# Substitutions in a minibinder against universal stress protein A homolog 1

The target is universal stress protein A homolog 1 from Coxiella burnetii.

Target sequence: MHYKHILAAIDLSPRSQEVIDRAAEVAASNNATLDVVHVIEHSPVAYGGEFSIPINVNLEQTIESEARKALTELCHTVKVPSERQHTLSGVVKHMVIELAEKLNIDLIVVGTHGHHGLDKLLGSRANAILHVATCDVLAVWMKE

Starting minibinder: GIRRVEAELTLKEALEVVAKVKVDAELQGYDVKIEIGPAPSDPSRILLIFEIDAGEDEELAERAARRVRRIIEEVKARN

Predicted complex (target, then binder):
């Protein structure tokens, strides 16, 4: 066996199932553990006016809950227990690498997706992970 | 192309819509800017504004806007 601890880093796009399935195949072949992570990216939410409640906290909690539900749904077809499913918030490359170090991950599995328009290279998120990774990375190629 | 979608919602609806837009599989990869504030006509209600920028592609911007509007309608129907 070559790998012992595998982490699949996915977005919630329609092709995420293919990344998870490939990661599960590699994990089975190596008799390795499999963790799955989705990172909720910080995108601008502008708050107008004054609120009588902490709407930003309530929004963050609601986003995390919806992301967790979506991740769980994607993982139903593979044997990944809930304690190995991770929903994080932040900069994708930072959060993925921090988790990988915490879990002693020796393989990160990412998807590549064509961006809309003329993007011809490895997706920006996968490329960012490759730049900072301290373990092997498997990029699951998706045709355009 | 740029598209703008606005809705006036209850607080519960607004939180649900924003959360669903942020995790929606069809909207991954779009540049979606979100504003959330009290509705001008009724401060107990929420005004949500989505701005979708797909660069030069008008059809992609319109497709994403239709998806956002569908999410809004689905959340309102459940509440």
């Amino acid at each position: 066996m070559h790998y012992k601890h595998i982490l699949a880093a996915i977005d919630l796009s329609p092709r995420s199932q293919e990344v998870i399935d490939r990661a599960a195949e590699v994990a089975a072949s190596n008799n390795a553990t499999l963790d799955v992570v989705h990172v909720i990216e910080h995108s601008p939410v502008a708050y107008g006016g004054e609120f009588s409640i902490p709407i930003n906290v309530n929004l963050e909690q609601t986003i995390e809950s919806e992301a967790r539900k979506a991740l769980t749904e994607l993982c139903h077809t593979v044997k990944v227990p809930s304690e190995r499913q991770h929903t994080l918030s932040g900069v994708v490359k930072h959060m993925v690498i921090e988790l990988a170090e915490k879990l002693n991950i020796d393989l990160i599995v990412v998807g590549t997706h064509g961006h809309h328009g003329l993007d011809k290279l490895l997706g920006s998120r996968a490329n960012a992970i490759l730049h900072v990774a301290t373990c092997d990375v498997l990029a699951v190629w998706m045709k355009e | 192309g740029i598209r703008r979608v606005e809705a006036e919602l209850t607080l519960k609806e607004a939180l649900e819509v924003v959360a669903k837009v942020k995790v929606d599989a069809e909207l991954q990869g779009y540049d979606v800017k979100i504003e959330i504030g009290p509705a001008p006509s009724d401060p107990s209600r929420i005004l949500l504004i989505f701005e979708i920028d797909a660069g030069e592609d008008e059809e992609l911007a319109e497709r994403a806007a239709r998806r956002v509007r569908r999410i809004i309608e689905e959340v309102k129907a459940r509440n």

All structures and outcomes here are computed predictions, not measurements.

Step 1. The starting design, our first lead, receives A19N and I36F. Binder Ala19, in the first helix, rests against target Thr62, Ile63 and Glu66. Binder Ile36, in the second strand, forms backbone hydrogen bonds with target Ala46 and Gly48 and touches Tyr47 and Ile55. The variant's predicted interaction loses much of the lead's strength. No reliable pose emerges; either larger side chain may crowd its site, but their effects cannot be separated.

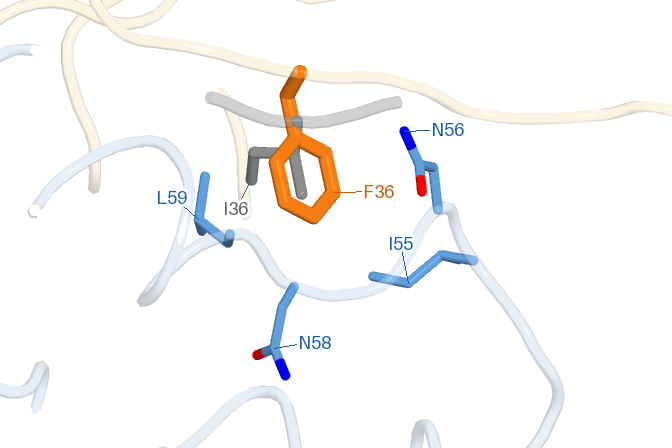
I36F near target Ile55, Asn58 and Leu59, with the earlier binder superposed; old side chains are gray, new ones orange and target residues blue. These views use one predicted model apiece and draw its polar contacts as dashes; the text counts only contacts that most of the models share.

Step 2. L11E, K22R and V23I alter the first helix. Binder Leu11 touches target Ile53 and Ile55, Lys22 hydrogen-bonds to target Ser43 and touches Ile63, and Val23 meets target Leu12, Glu66 and Ala67. Modelling says the trio strengthens the interface, and it becomes the current lead. Glu11 and Ile23 keep their predecessors' partners, while binder Ile36 loses target Ile55. Arg22 lies against target Ser43 and Ile63 and hydrogen-bonds to the Glu41 backbone. Arginine's reach and isoleucine's extra carbon may both help.

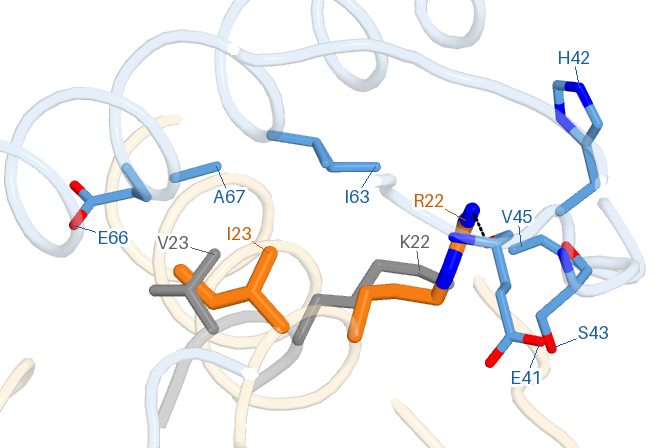
K22R and V23I with target Glu41, Ser43, Ile63, Glu66 and Ala67.

Step 3. Next come I23M, Q28D and G37F. Binder Ile23 sits against target Leu12, Glu66 and Ala67, loop residue Gln28 grazes target Glu41 and Arg125, and strand residue Gly37 grazes target Gly48 and Phe51. This variant is predicted to be a much weaker binder than the current lead. Asp28 gains a salt bridge to target Lys120 but lies near the like-charged Glu41, and Phe37 contacts target Gly48. Met23 loses target Leu12, and binder Arg22 loses its bond to target Glu41. These losses and the repulsion plausibly outweigh the gains.

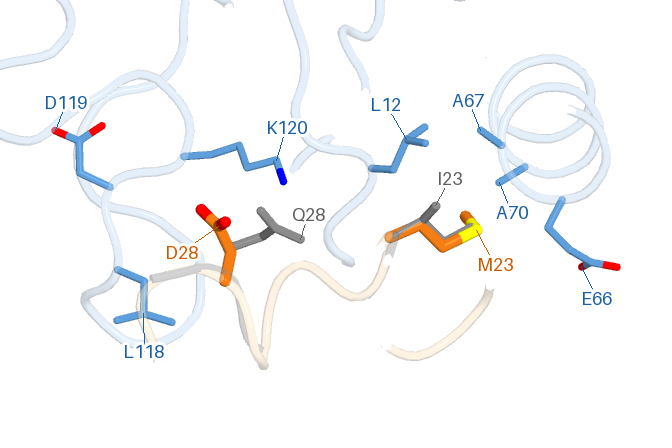
I23M and Q28D with target Leu12, Glu66, Ala67 and Lys120.

Step 4. R22N and I36T replace the binder arginine that bonds to target Glu41 and the isoleucine that pairs with target Ala46 and Gly48. Against the current lead, the variant ranks lower for predicted binding. In a shifted pose, Asn22 retains only target Ile63, while Thr36 gives up target Ala46 and Tyr47 and bonds to the backbone of Gly48, Glu50 and Phe51. Asparagine is probably too short to reach arginine's partner, and polar threonine may favor a different strand alignment.

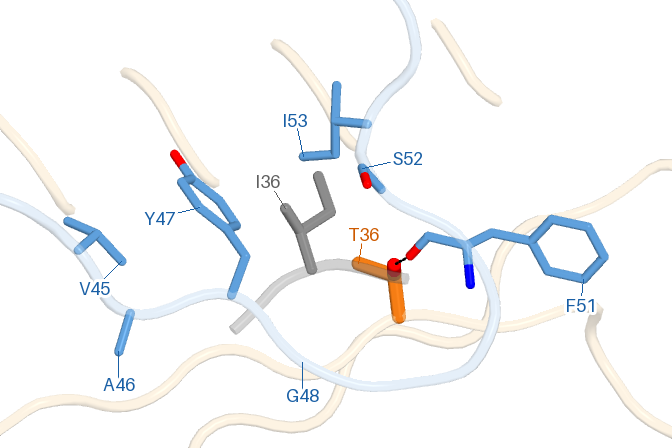
I36T with target Ala46, Tyr47, Gly48 and Phe51.

Step 5. I23V and I36L are conservative substitutions where the binder meets target Leu12, Glu66 and Ala67, and the target's Ala46 to Gly48 strand, respectively. Predicted binding drops below that of the current lead. Both residues keep their partners, although contacts change elsewhere, with binder Lys20 no longer resting on target Glu66. The contacts offer no clear explanation; exact side-chain shape may matter.

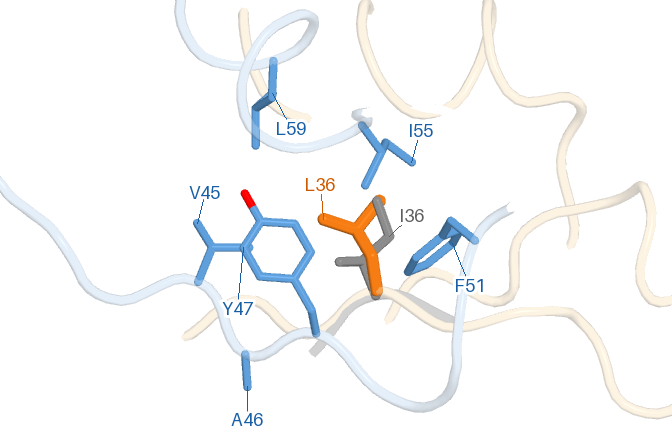
I36L with target Val45, Ala46, Tyr47 and Phe51.

Step 6. R22I, I34V and I36E come together. Binder Arg22 bonds to target Glu41, Ile34 touches target Val45 and pairs with Ala46, and Ile36 continues that backbone pairing. The modelled interaction loses strength against the current lead. The pose shifts, bringing Ile22 and Val34 onto target Tyr47, while Glu36 leaves the strand to bond with target Ser52 and Ile53. Losing both the Glu41 bond and part of the strand pairing is a likely cause.

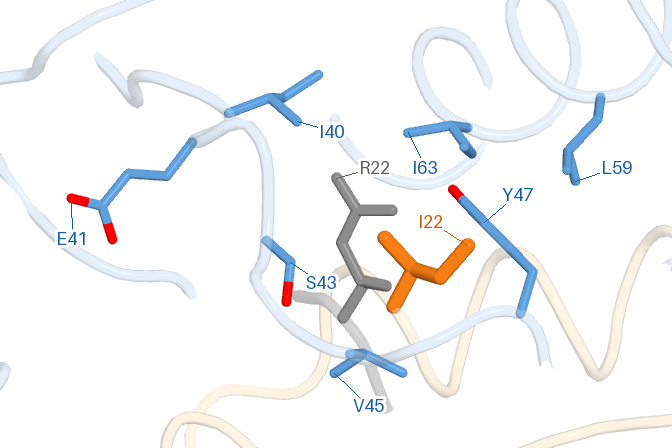
R22I with target Glu41, Ser43, Tyr47 and Ile63.

Step 7. L15D, R22V and I23A change the binder helix. Leu15 lies against target Ile55, Asn58, Leu59 and Thr62, Arg22 reaches target Glu41, and Ile23 touches target Leu12, Glu66 and Ala67. Modelling says they greatly weaken the current lead's interface. The binder cannot be placed with confidence, perhaps because a charge now faces a largely nonpolar patch while two other contact residues shrink.

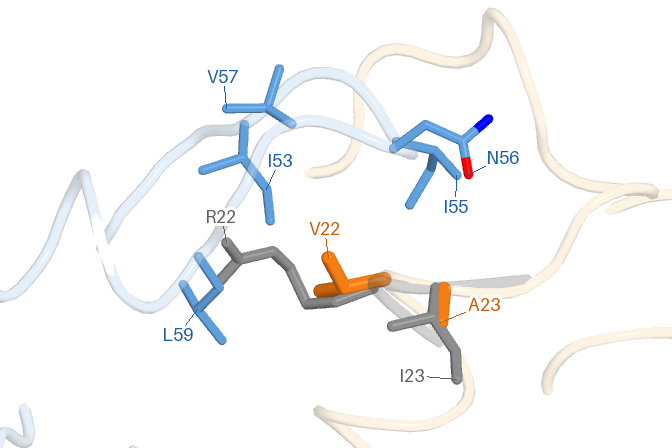
R22V and I23A near target Ile53, Ile55 and Leu59, with the earlier binder superposed.

Step 8. The substitutions are K12E, E16K and G29K. Binder Lys12 in the helix and Gly29 in the loop have no lasting target contact, while helix residue Glu16 lies near the like-charged target Glu66. The variant is expected to bind about as well as the current lead, which stays. Lys16 brushes target Thr62 and Glu66, Lys29 hydrogen-bonds to target His115, and Glu12 remains free. Binder strand contacts with target Val45 and Ala46 are lost, so gains and losses may cancel.

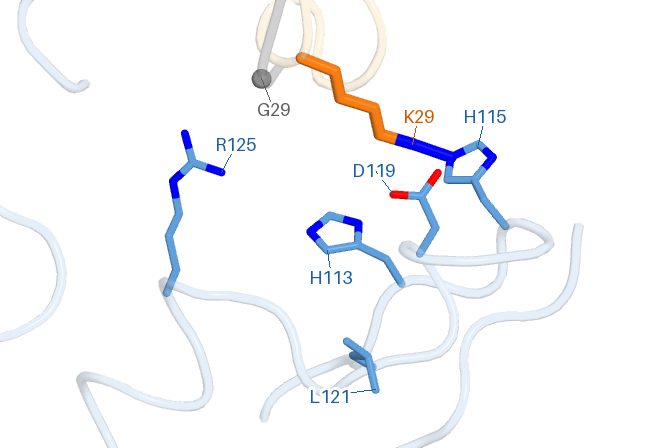
G29K with target His113, His115 and Arg125.

Step 9. I23V shortens the binder residue facing target Leu12, Glu66 and Ala67, and A25I enlarges a loop residue touching target Asp11 and Ser13. Compared with the current lead, the variant ranks far lower for predicted binding. It has no dependable pose. Since Val23 allowed a defined pose in earlier designs, crowding at position 25 is the likelier cause, though it is not tested alone.

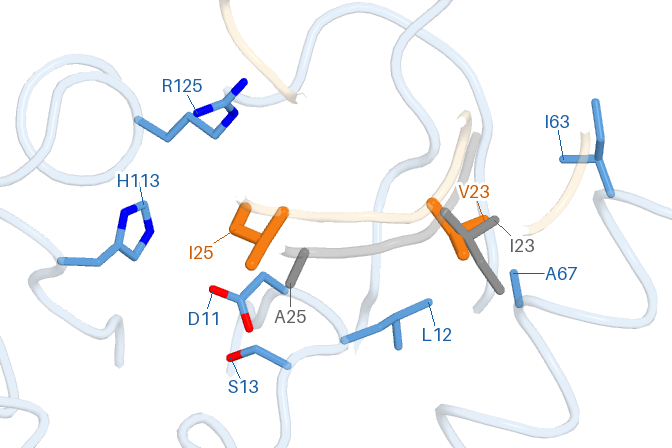
I23V and A25I with target Asp11, Leu12, Ser13 and Ala67.

Step 10. E16K is now paired with G37T. Binder Glu16 sits near target Glu66, and Gly37 only skims target Gly48 and Phe51. Predicted binding rises, and the variant becomes the current lead. Lys16 rests against target Glu66 and Thr37 against target Gly48. Relief of charge repulsion and added strand contact could both contribute, although E16K brought no net gain with its companions in step 8.

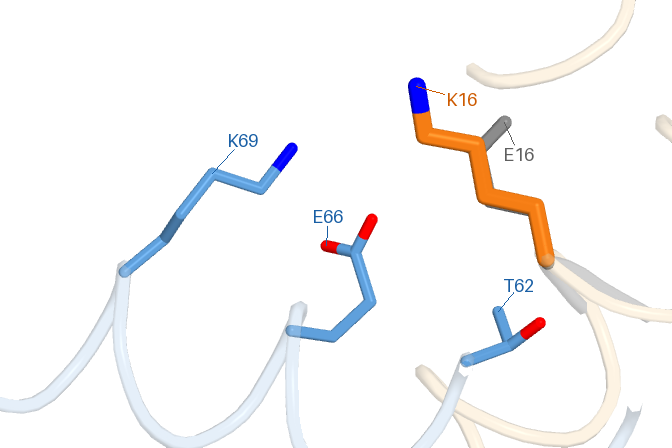
E16K with target Thr62, Glu66 and Lys69.

Step 11. Q28I and I36W follow. In the current lead, binder Gln28 hydrogen-bonds to target Arg125, and Ile36 touches target Val45, Tyr47 and Phe51 while pairing with Ala46 and Gly48. The computed interaction loses a great deal of strength. Ile28 finds no steady partner, and Trp36 keeps only the target Gly48 bond while meeting Ile53. The pose shifts and binder Leu15 loses target Ile55 and Asn58, suggesting that the large ring does not fit isoleucine's site.

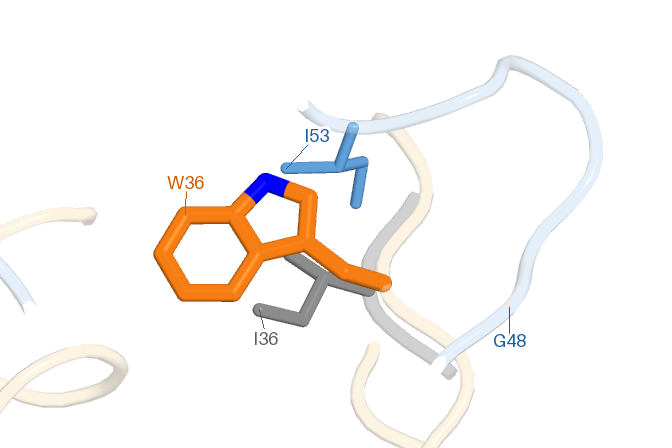
I36W near target Gly48 and Ile53, with the earlier binder superposed.

Step 12. V18W, I23Y and E26T change the binder helix and loop. Val18 touches target Leu59, Ile23 meets target Leu12, Glu66 and Ala67, and Glu26 grazes target His115. Modelling says the interface is far weaker than the current lead's. No trustworthy pose is found; two large aromatic rings may keep the helix from seating.

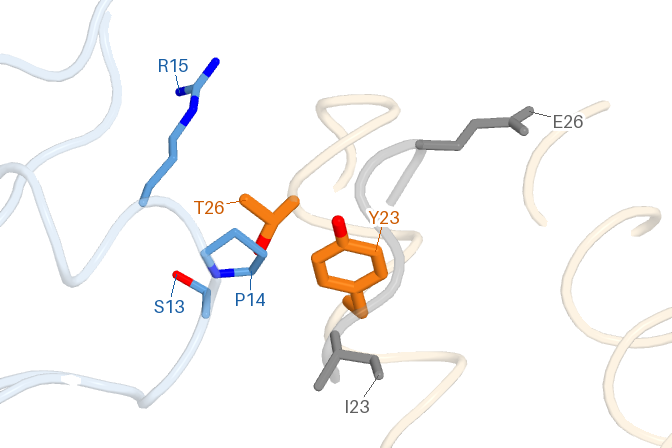
I23Y and E26T near target Ser13, Pro14 and Arg15, with the earlier binder superposed.

Step 13. E26R and I36T replace the binder glutamate that skims target His115 and the isoleucine lying against target Val45, Tyr47 and Phe51. The variant is predicted to be a far weaker binder than the current lead. It docks differently, with Arg26 bonding to the backbone of target Asp11 and Thr36 to that of target Glu50, Phe51 and Ser52. As in step 4, threonine seems to draw the strand toward other partners.

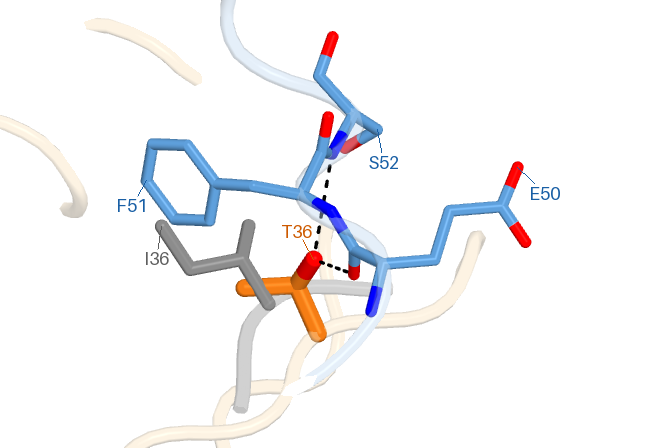
I36T near target Glu50, Phe51 and Ser52, with the earlier binder superposed.

Step 14. G29F and I36W put rings at binder Gly29, which has no stable partner, and Ile36, which pairs with target Ala46 and Gly48. Against the current lead, the variant ranks far lower for computed binding. Phe29 just reaches target His113 and Arg125, while Trp36 pairs with target Gly48 and Phe51 and touches Ile53. The pose shifts, with helix contacts lost as in step 11, which points toward the shared tryptophan.

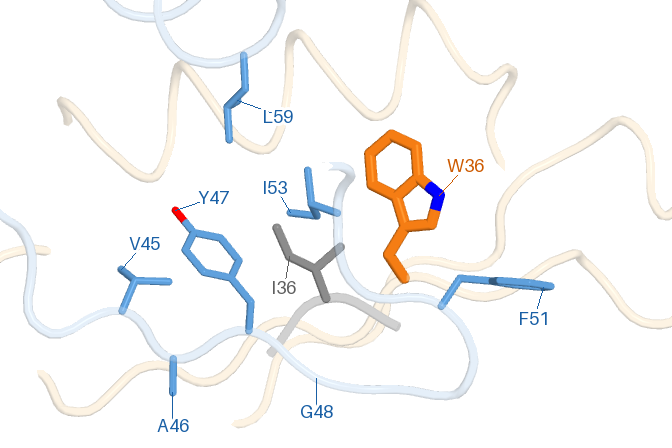
I36W with target Ala46, Gly48, Phe51 and Ile53.

Step 15. The substitutions are G29T, T37G and P38E. Binder Gly29 has no steady contact, Thr37 rests on target Gly48, and its strand neighbor Pro38 on target Phe51. Predicted binding drops relative to the current lead. Thr29 finds no partner, and Gly37 and Glu38 make only glancing contacts. Looser packing at this end of the strand is the probable cost.

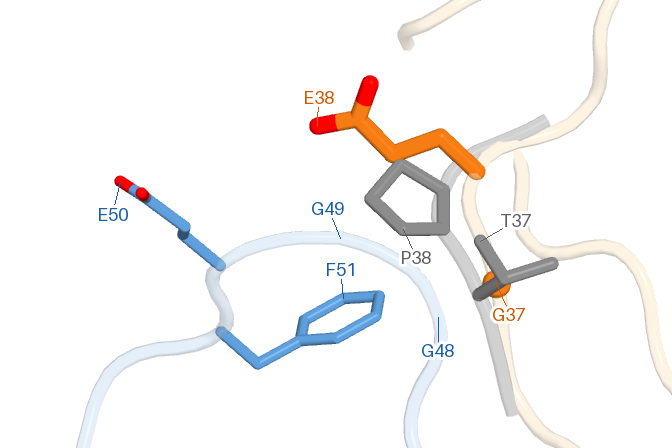
T37G and P38E with target Gly48, Gly49, Glu50 and Phe51.

Step 16. R22P and E35P replace binder Arg22, which bonds to target Glu41 and Ser43, and strand residue Glu35, which touches target Ala46. The predicted interaction loses much of the current lead's strength. No reliable pose remains. Proline lacks a backbone amide hydrogen and restricts the chain, so it may distort both helix and strand.

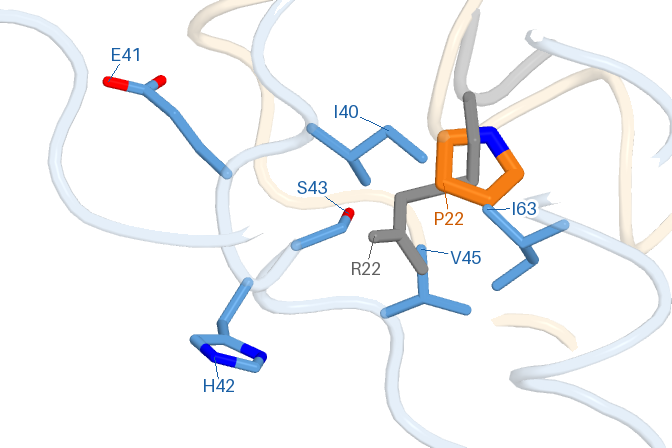
R22P with target Glu41, Ser43, Val45 and Ile63.

Step 17. I34L and T37G alter the binder strand, where Ile34 meets target Val45 and Ala46 and Thr37 meets target Gly48. Modelling says the pair sharply weakens the current lead's interface. Leu34 keeps the same partners, but Gly37 hardly reaches the target, the pose shifts, and binder Ile36 loses target Val45. Glycine's flexibility may loosen the strand, though the contacts do not fully explain so large a loss.

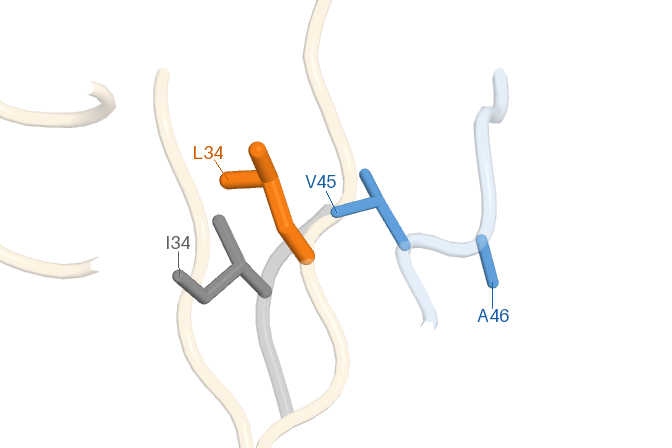
I34L with target Val45 and Ala46.

Step 18. I2K, K12E and V18A come next. Binder Ile2, in the first strand, and Lys12 have no steady target contact, while Val18 touches target Leu59. The variant is predicted to be a slightly stronger binder and becomes the current lead. Lys2 and Glu12 stay off the interface, and Ala18 still meets target Leu59. Binder Ile34 gains a backbone bond to target Pro44, while some packing against target Ser13, Ala46 and Thr62 disappears. These mixed changes give no clear reason for the small gain.

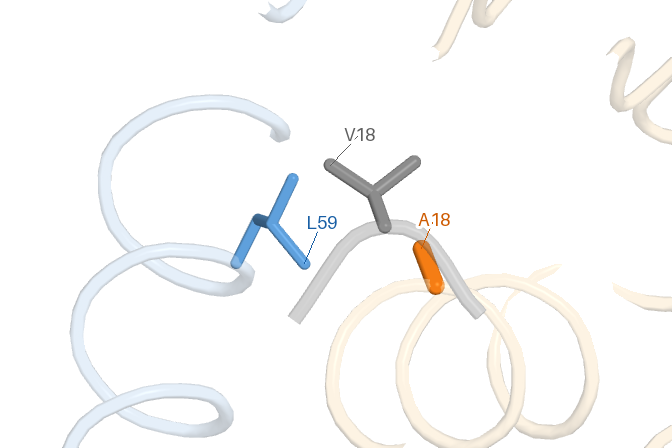
V18A with target Leu59.

Step 19. R22Y and T37Y replace binder Arg22, which bonds to target Glu41 and Ser43 and touches Ile63, and Thr37, which rests on target Gly48. Against the current lead, the variant ranks higher for predicted binding and is kept. Tyr22 hydrogen-bonds to the backbone of target Glu41 and Ser43, retains Ile63 and adds Ile40 and Val45. Tyr37 stays on target Gly48. Contacts with target Ser13 and Thr62 return, while the Pro44 bond goes. Tyrosine probably suits position 22 by combining a polar tip with a ring for nonpolar packing, but neither substitution is isolated.

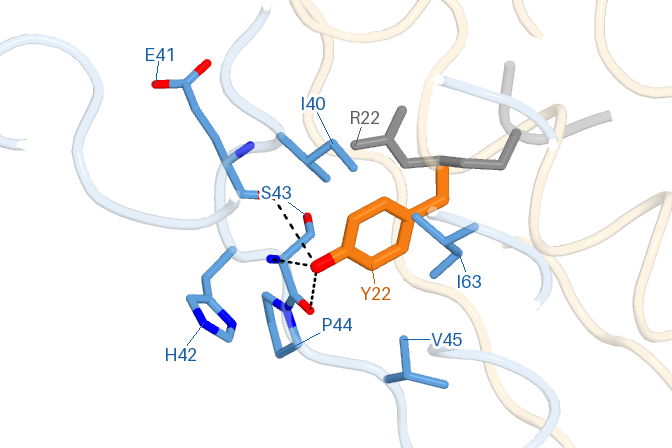
R22Y with target Ile40, Glu41, Ser43, Val45 and Ile63.

The best design overall comes from step 19 and carries I2K, L11E, K12E, E16K, V18A, K22Y, V23I and G37Y relative to the start. Its predicted binding is far better than the starting design's, and its interface is modelled with confidence.

Final sequence: GKRRVEAELTEEEALKVAAKVYIDAELQGYDVKIEIYPAPSDPSRILLIFEIDAGEDEELAERAARRVRRIIEEVKARN

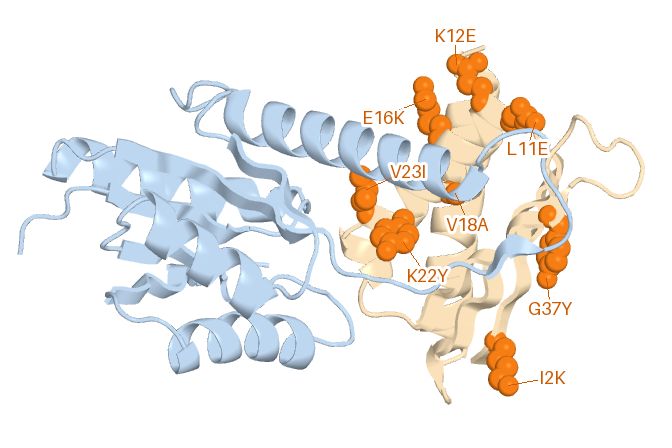
The whole final complex, with the target pale blue, the binder pale orange and side chains that differ from the start as orange spheres.

For this target, the predictions favor a binder that lays a helix along target Ile55 to Ala67 and pairs a strand with target Ala46 to Gly48. Because substitutions always came in groups, the preferences at single positions are inferences.

On the binder helix, position 22 favors a long side chain that can hydrogen-bond to the target's Glu41 to Ser43 loop, with tyrosine also covering nearby nonpolar residues. Leu15 and Ile23 supply medium-sized hydrophobic contacts, and alanine serves at 18, 19 and loop position 25. Lysines at 16 and 20 complement target Glu66, with Lys20 forming a salt bridge.

On the binder strand, the predictions favor isoleucine at 34 and 36, where backbone pairing combines with packing against target Val45, Tyr47 and Phe51. Every variant that replaces Ile36 ranks lower, even with leucine. Threonine or tyrosine at 37 covers target Gly48, and binder Pro38 and Ile46 meet target Phe51.

The predictions disfavor short side chains at binder position 22, new prolines in the contacting helix and strand, acidic residues at 15, 36 or 38, and a return to glycine at 37. They also argue against extra bulk at 18, 19, 23 and 25, and against seeking new loop contacts at the expense of the helix and strand.